Biochemist: The target is a TNase-like domain-containing protein from the Sinorhizobium/Ensifer group, possibly just one domain of it.

Target sequence: MHKRLFVIAALAVATNPHAVTSAKAGGNINIIDGDTIRMNGITIRIMELDTPETFRSRCENELVLGLAAKKHLRSLIDSGMVTYEATGTDRYGRTLAKVHVGDINVGQQMIRDGFALRYQPGKDAKLARLRHWCGPDAGLDDTWKNTGTK

Starting minibinder sequence: MEELLKRFEGQDYSKEEFKEMREVLKEAIENGNDKRFLYSYRAYRRFASPKEREVLEYFYRLYEEAVRRRR

This is the structural model for those sequences.
């Protein structure tokens, strides 16, 4: 299908706006977060999983689990040849993709290894994942912004 | 305080990899939010590579200096 992309680009009006549909990792790969990598100048959001936040985490356990997930992703990425299949771009300009190391689907492996949860859209699903990591009393507005001595 | 933030901002530690540490250090310096800084520092240090640990050590030294200046 890659060769047909160049034909479609000559004909079609951005009906398939993928920048890269498959690429082999050949350089430095940065792990941005447990579900996000940067490779060859492209920021890739790995599809179908969510990992605990490492930025503005809502509880200490979320940060710890998120850093553990990030380290585990590093280990997977380093274990073999990385490829990805782009399926779109999100509103932040990140490439949405399935990522593989050899034949291993990285997103599925992260979930199987206990470092990620399956992504479901919407606020209620996000709250459920947060409460999985932070406990039943966690809320999406929890933060260290309350600087009083708690 | 302004001098301390200038030294911090003049360093190339604002990469995405240290975004949380940069934010919580600023909050500790500006607003005294020590608890969040210390939690984040401990968590990062637990998983840090040797290179990352060098950067975290610099963050911690700036934090210590900020605490000293409060008295």
């Amino acid at each position: 299908m890659h060769k047909r992309l160049f034909v479609i680009a000559a004909l079609a009006v951005a009906t398939n706006p993928h920048a890269v549909t498959s690429a082999k990792a050949g350089g430095n790969i940065n792990i941005i977060d447990g579900d996000t990598i940067r490779m060859n100048g492209i920021t890739i959001r790995i599809m179908e999983l969510d990992t605990p936040e490492t930025f503005r985490s809502r509880c200490e356990n979320e940060l710890v689990l998120g850093l553990a997930a990030k380290k585990h992703l590093r280990s997977l990425i380093d274990s073999g040849m990385v490829t990805y299949e782009a399926t779109g771009t999100d509103r932040y300009g990140r490439t949405l993709a399935k990522v593989h190391v050899g034949d291993i689907n990285v997103g599925q492996q992260m979930i199987r290894d206990g470092f990620a949860l399956r992504y479901q859209p919407g606020k209620d699903a996000k709250l459920a994942r947060l409460r999985h990591w932070c406990g039943p009393d966690a809320g999406l507005d929890d933060t260290w912004k309350n600087t009083g001595t708690k | 305080m302004e001098e301390l933030l200038k030294r911090f901002e003049g360093q190339d530690y604002s990469k995405e990899e240290f975004k949380e540490m940069r934010e919580v250090l600023k909050e500790a310096i500006e607003n005294g939010n020590d608890k969040r800084f210390l939690y984040s520092y401990r968590a990062y240090r637990r998983f840090a590579s040797p290179k990352e640990r060098e950067v975290l050590e610099y963050f911690y030294r700036l934090y210590e200096e900020a605490v000293r200046r409060r008295r």

Structural biologist: Every structure and binding effect here is computed, so however reasonable it sounds, none is a measurement.

Biochemist: The first trial gives the binder tyrosine in place of Phe8 and aspartate in place of Glu17. What happens?

Structural biologist: Predicted affinity increases greatly. Glu17, in the binder's second helix, only grazes the target's Lys70, whereas the shorter aspartate forms a salt bridge with it. Neither ring at position 8, in the first helix, makes steady contact. The binder also shifts, losing some contacts with the target's Phe55 and Arg56 and gaining others with Ser57, Lys145 and Gly148, so neither mutation can take sole credit. Both carry forward in the template, the best design so far.

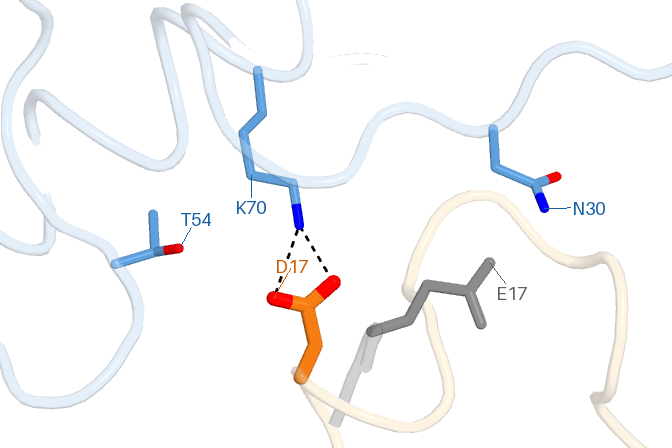
Aspartate in place of Glu17 near the target's Asn30, Thr54 and Lys70, with the old side chain gray, the new one orange and target residues blue. Throughout, dashed lines are the polar contacts of just the one model drawn; the description keeps to bonds found in a majority of the models.

Biochemist: What about tryptophan in place of Ser14, with glutamate in place of Phe47?

Structural biologist: Predicted affinity decreases sharply, and no reliable complex emerges. The binder's loop residue Ser14 just brushes the target's Lys70, but Phe47, in the third helix, rests against the target's Val64, Leu67, Ala68 and Lys71. A charge probably suits that largely nonpolar patch poorly, though the bulky tryptophan could also contribute.

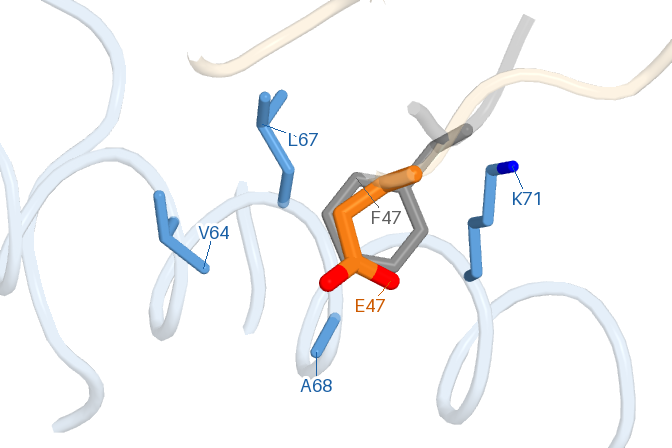
Glutamate in place of Phe47, with the target's Val64, Leu67, Ala68 and Lys71.

Biochemist: And histidine in place of Tyr39, plus leucine in place of Arg42?

Structural biologist: There is a large decrease in predicted affinity, with the binder's position left uncertain. In the template's third helix, Tyr39 lies against the target's Cys59, Glu60 and Leu63 and hydrogen-bonds to Thr147, while Arg42 pairs with Glu60. Leucine cannot make that salt bridge, and histidine offers a smaller ring, so either could be costly.

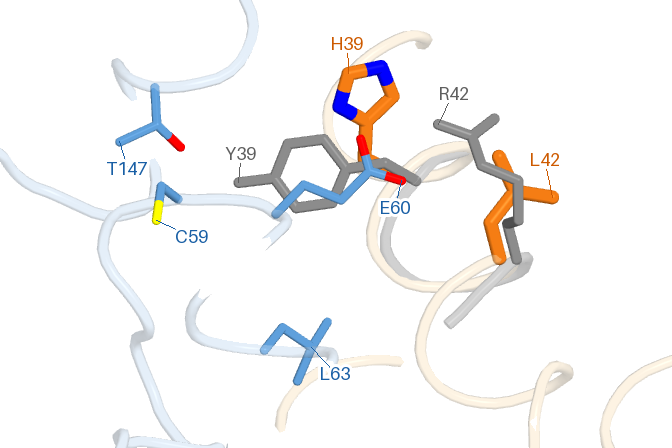
Histidine in place of Tyr39 and leucine in place of Arg42, laid onto the template's pose, with the target's Cys59, Glu60, Leu63 and Thr147.

Biochemist: How does phenylalanine in place of Tyr39 fare?

Structural biologist: Predicted affinity is essentially unchanged, and the template keeps tyrosine. Phenylalanine lacks the hydroxyl to bond with the target's Thr147, but still packs against it, Glu60 and Leu63. Elsewhere, the binder's Arg36 loses its bonds to the target's Ser57, while Glu27 gains a salt bridge to the target's Lys145. I infer that the ring matters more than its hydroxyl.

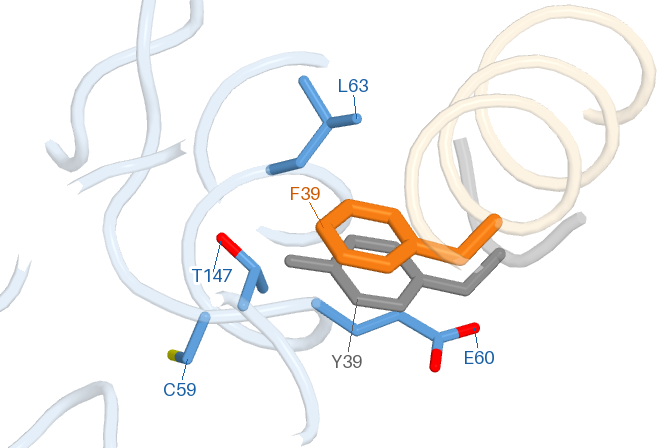
Phenylalanine in place of Tyr39, with the target's Cys59, Glu60, Leu63 and Thr147.

Biochemist: Suppose we take tyrosine in place of Arg36 and histidine in place of Phe47.

Structural biologist: That decreases predicted affinity greatly and leaves no dependable binding arrangement. The binder's Arg36, in the third helix, hydrogen-bonds to the target's Ser57 and Thr147 and leans on Trp144. Histidine at 47 brings a smaller, more polar ring to the patch around the target's Val64 and Leu67. This trial cannot separate the two effects.

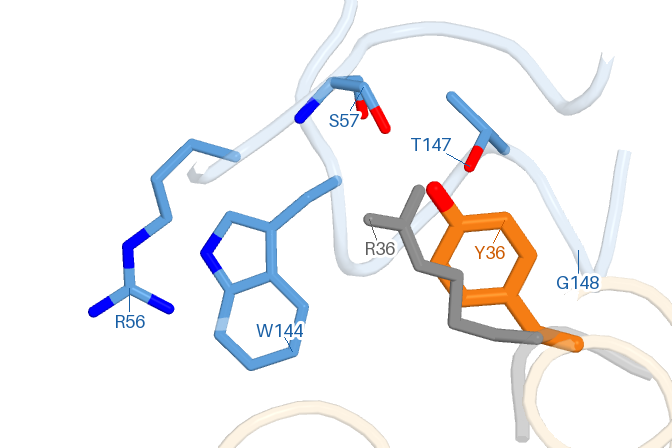
Tyrosine in place of Arg36, laid onto the template's pose, with the target's Arg56, Ser57, Trp144, Thr147 and Gly148.

Biochemist: What comes of leucine in place of Glu23 and threonine in place of Phe47?

Structural biologist: Predicted affinity again decreases steeply, with no trustworthy pose. Leucine removes the charge that lets Glu23, in the binder's second helix, pair with the target's Arg56. Threonine is probably too small to span the surface Phe47 covers. Suspicion gathers on position 47, but so far it has always changed alongside something else.

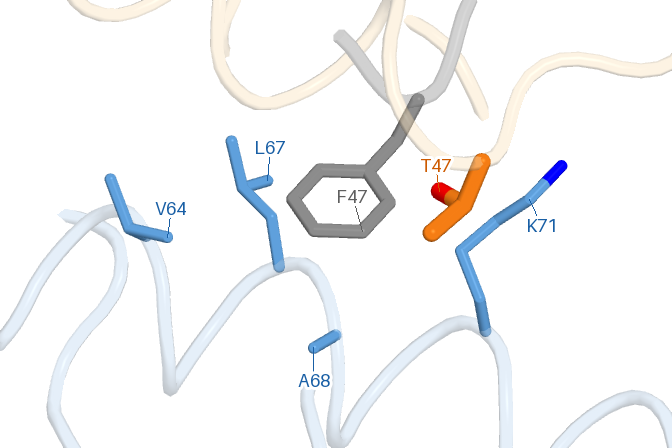
Threonine in place of Phe47, with the target's Val64, Leu67, Ala68 and Lys71.

Biochemist: And isoleucine in place of Val24, together with serine in place of Lys35?

Structural biologist: The pair decreases predicted affinity. Val24, in the binder's second helix, touches the target's Trp144, whereas isoleucine finds no lasting contact. Lys35, in the third helix, lies against the target's Gly148, while the short serine only skims Trp144. Hydrogen bonds to the target's Ser57 and Lys145 also disappear, and new contacts with Leu65, Lys70 and Trp144 apparently fail to compensate.

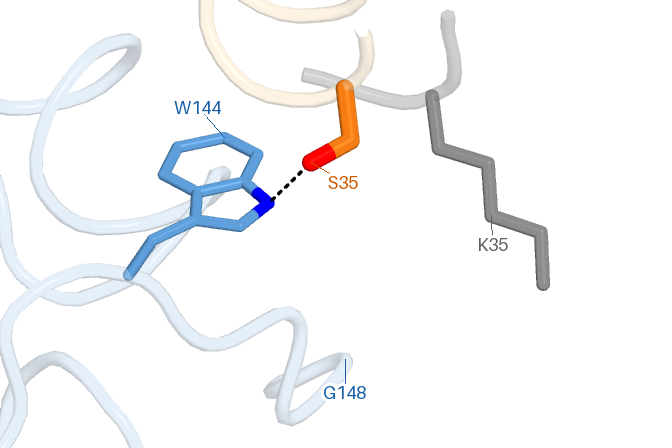
Serine in place of Lys35, with the target's Trp144 and Gly148.

Biochemist: What does tryptophan in place of Asp12 do?

Structural biologist: It produces a large decrease in predicted affinity, and the binder has no well-defined placement. Asp12 sits in a binder loop and forms a salt bridge with the target's Lys71. Losing that charge may be responsible, or the big ring may disturb the loop.

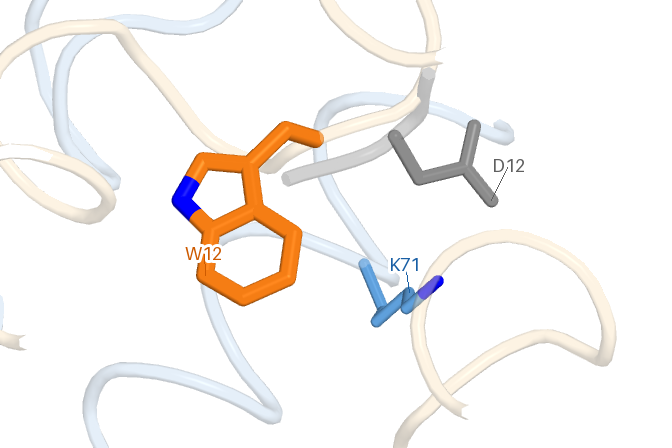
Tryptophan in place of Asp12, with the target's Lys71.

Biochemist: How about histidine in place of Tyr39 on its own?

Structural biologist: Predicted affinity decreases. Histidine hydrogen-bonds to the target's Glu60 and touches Trp144, but gives up tyrosine's contacts with Cys59, Leu63 and Thr147, and the binder shifts. Since phenylalanine keeps the Leu63 contact and is tolerated, this spot seems to prefer a larger, less polar ring. The loss is milder than when leucine also replaces Arg42, suggesting that the arginine contributes too.

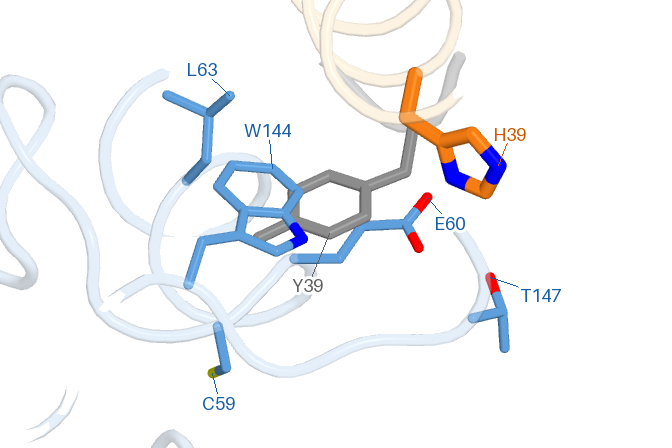
Histidine in place of Tyr39, with the target's Cys59, Glu60, Leu63, Trp144 and Thr147.

Biochemist: Then tyrosine in place of Val24, with asparagine in place of Lys35?

Structural biologist: The decrease in predicted affinity is large, and no convincing complex forms. Tyrosine may be too bulky where the binder's valine meets the target's Trp144, and asparagine may not reach Gly148 as lysine does. Without a pose, both remain guesses.

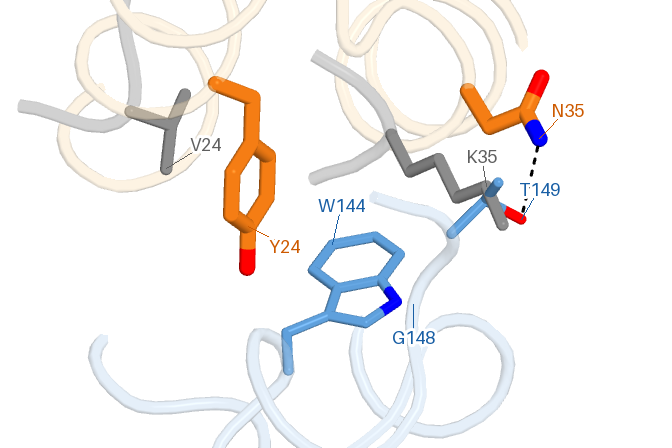
Tyrosine in place of Val24 and asparagine in place of Lys35, with the target's Trp144, Gly148 and Thr149.

Biochemist: What follows from proline in place of Arg42 and leucine in place of Tyr44?

Structural biologist: Predicted affinity decreases markedly, and the docking becomes unreliable. Proline forfeits the salt bridge to the target's Glu60 and, lacking a backbone NH, could distort the binder's third helix. Leucine removes the broad ring that Tyr44, in the same helix, lays against the target's Leu63 and Leu67. Their shares of the loss are unknown.

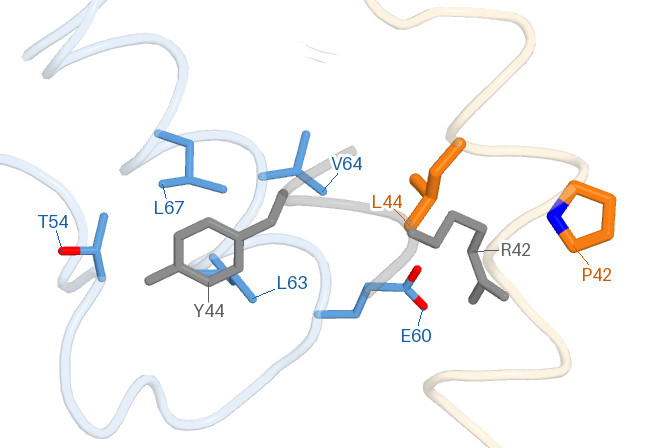
Proline in place of Arg42 and leucine in place of Tyr44, laid onto the template's pose, with the target's Glu60, Leu63 and Leu67.

Biochemist: And lysine in place of Glu16, alongside glycine in place of Asp17?

Structural biologist: Together they greatly decrease predicted affinity, leaving the pose unresolved. The binder's Glu16 hardly meets the target's Phe55, but Asp17 holds the salt bridge to Lys70. Glycine removes that pairing and may loosen the second helix, while the added positive charge could be unwelcome near the target's lysine.

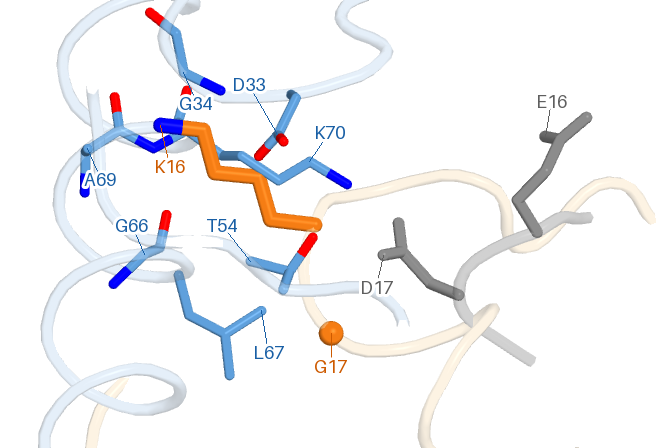
Lysine in place of Glu16 and glycine in place of Asp17, laid onto the template's pose, with the target's Thr54, Leu67 and Lys70.

Biochemist: What is the effect of leucine in place of Val24?

Structural biologist: A large decrease in predicted affinity. Leucine does not keep valine's contact with the target's Trp144, and the binder's Asn33, Lys35 and Arg36 lose contacts with the target's Lys145, Gly148 and Ser57, respectively. A new backbone bond to the target's Lys70 appears. Every larger residue tried at 24 accompanies a loss, so extra bulk may unsettle the fit.

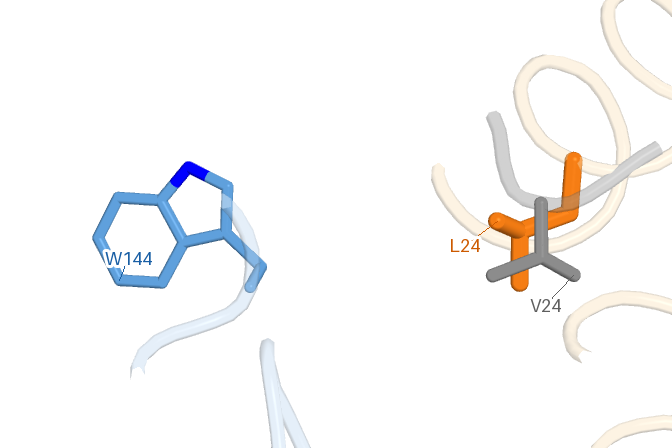
Leucine in place of Val24, with the target's Trp144.

Biochemist: How do serine in place of Lys35 and phenylalanine in place of Tyr44 behave?

Structural biologist: Predicted affinity decreases substantially. Serine only just reaches the target's Gly148, while phenylalanine packs against Leu63 and Leu67 as tyrosine does. The binder's Arg36 loses a bond to the target's Ser57, and Phe47 slips off the target's Val64. These modest differences do not fully explain so large a loss.

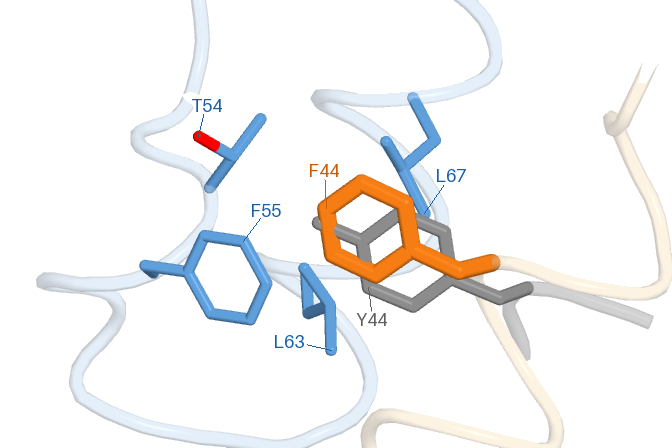
Phenylalanine in place of Tyr44, with the target's Thr54, Phe55, Leu63 and Leu67.

Biochemist: What about tryptophan in place of Asp17 and glutamine in place of Asn33?

Structural biologist: Predicted affinity decreases heavily, with no credible placement for the binder. Tryptophan cannot form aspartate's salt bridge with the target's Lys70. Asn33, in a binder loop, hydrogen-bonds to the backbone of the target's Lys145 and touches Thr149, and glutamine's extra length might spoil that geometry. Either mutation could be responsible.

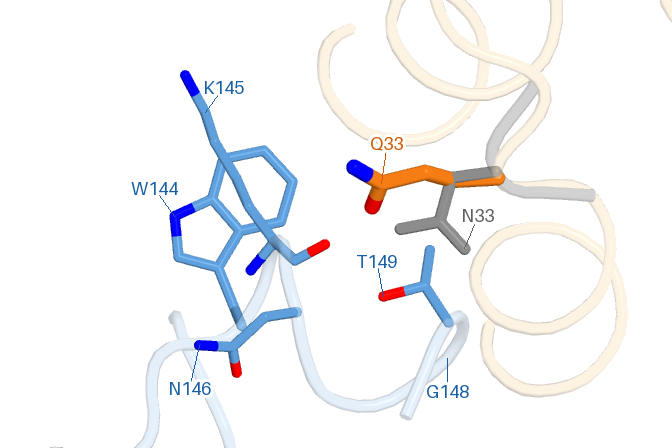
Glutamine in place of Asn33, laid onto the template's pose, with the target's Trp144, Lys145 and Thr149.

Biochemist: And leucine in place of Phe47, with nothing else changed?

Structural biologist: Even this decreases predicted affinity greatly, and the complex is no longer well defined. Leucine is nonpolar, so that property alone seems insufficient. The target's Val64, Leu67, Ala68 and Lys71 probably need the broad, nonpolar face of phenylalanine, which also fits the losses in the trials containing glutamate, histidine and threonine there.

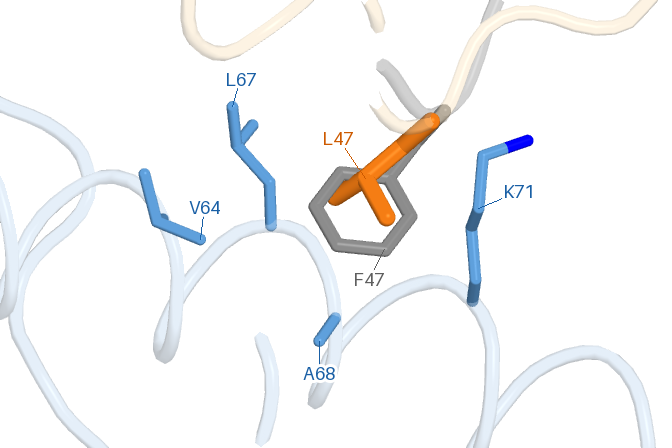
Leucine in place of Phe47, with the target's Val64, Leu67, Ala68 and Lys71.

Biochemist: What happens with valine in place of Ser40?

Structural biologist: Predicted affinity increases greatly, and valine joins the template. Ser40, in the binder's third helix, scarcely reaches the target's Leu63, whereas valine packs against it, plausibly filling a nonpolar gap. The binder's Met1 also gains contacts with the target's Gly114 and Phe115, and Leu5 with the target's Leu65. The binder's Val24 and Lys35 lose their contacts with Trp144 and Gly148, so those appear dispensable in this arrangement.

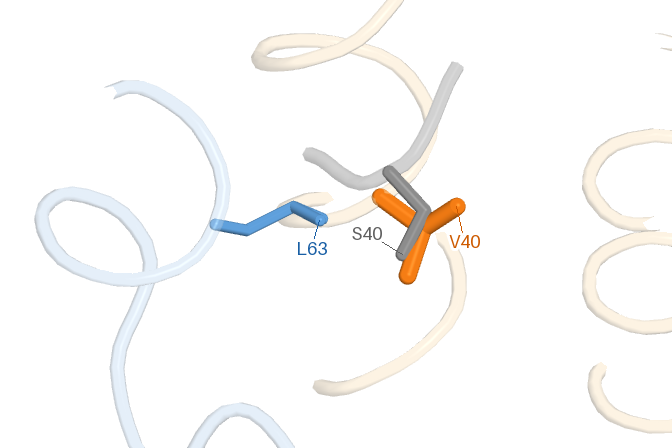
Valine in place of Ser40, with the target's Leu63.

Biochemist: And glutamine in place of Glu20, with tyrosine in place of Arg36?

Structural biologist: The pair increases predicted affinity, and both mutations are kept. Glutamine, in the binder's second helix, retains the packing against the target's Phe55 and adds a hydrogen bond to the Thr54 backbone, suiting an amide that can donate one. Tyrosine still lies against the target's Trp144 but drops arginine's bond to the Phe55 backbone. The binder's first helix gains contacts with the target's His72 and Phe115. Neither mutation is isolated, but tyrosine at 36 is tolerated here, hinting that histidine at 47 drives the earlier pair's loss.

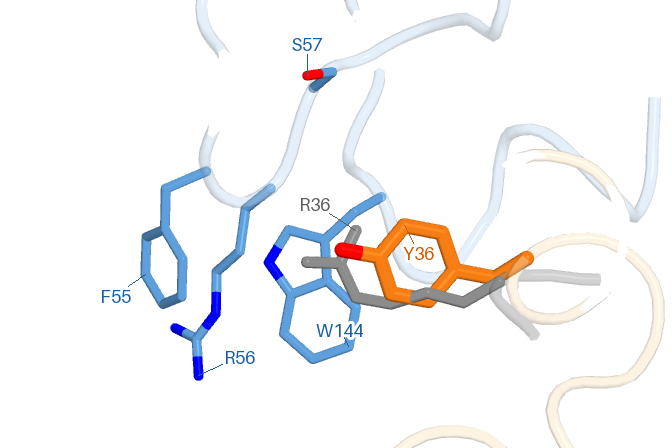
Tyrosine in place of Arg36, with the target's Phe55, Arg56, Ser57 and Trp144.

Biochemist: Which design is best overall?

Structural biologist: This latest template, carrying Tyr8, Asp17, Gln20, Tyr36 and Val40. Its predicted affinity is far above the starting design's, and its interface is modelled with confidence.

Final sequence: MEELLKRYEGQDYSKEDFKQMREVLKEAIENGNDKYFLYVYRAYRRFASPKEREVLEYFYRLYEEAVRRRR

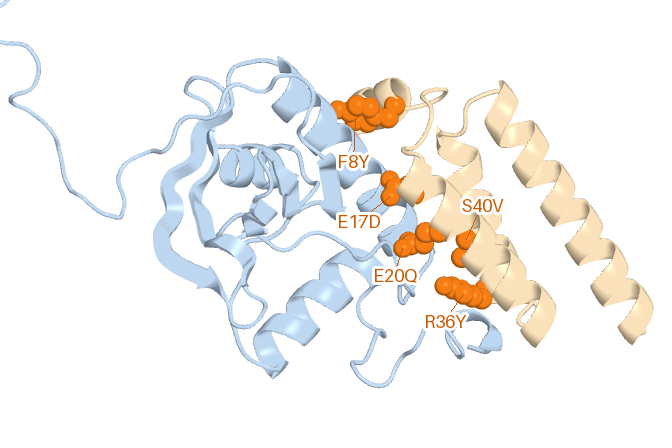
The whole final complex, with the target pale blue, the binder pale orange and side chains that differ from the start as orange spheres.

Biochemist: So what does this target want from a binder?

Structural biologist: The predictions favor nonpolar coverage of the target helix bearing Leu63, Val64, Leu67 and Ala68. The binder's third helix supplies phenylalanine at 47, valine at 40 and tyrosine or phenylalanine at 39, supported by Ala43 and Tyr44.

Around that core, they favor complementary charges: the binder's Asp17 with the target's Lys70, Arg42 with Glu60, and Glu27 with Arg56. The binder's Gln20 meets the target's Thr54 and Phe55, Tyr36 meets Trp144, and Tyr8 packs against and hydrogen-bonds to His72, although none of these is tested alone.

They disfavor smaller or more polar replacements for the binder's Phe47, histidine at 39, anything tried that is bulkier than valine at 24, and tryptophan at 12. On weaker evidence from paired mutations, they also discourage shortening Lys35 or removing the charges at 17 and 42.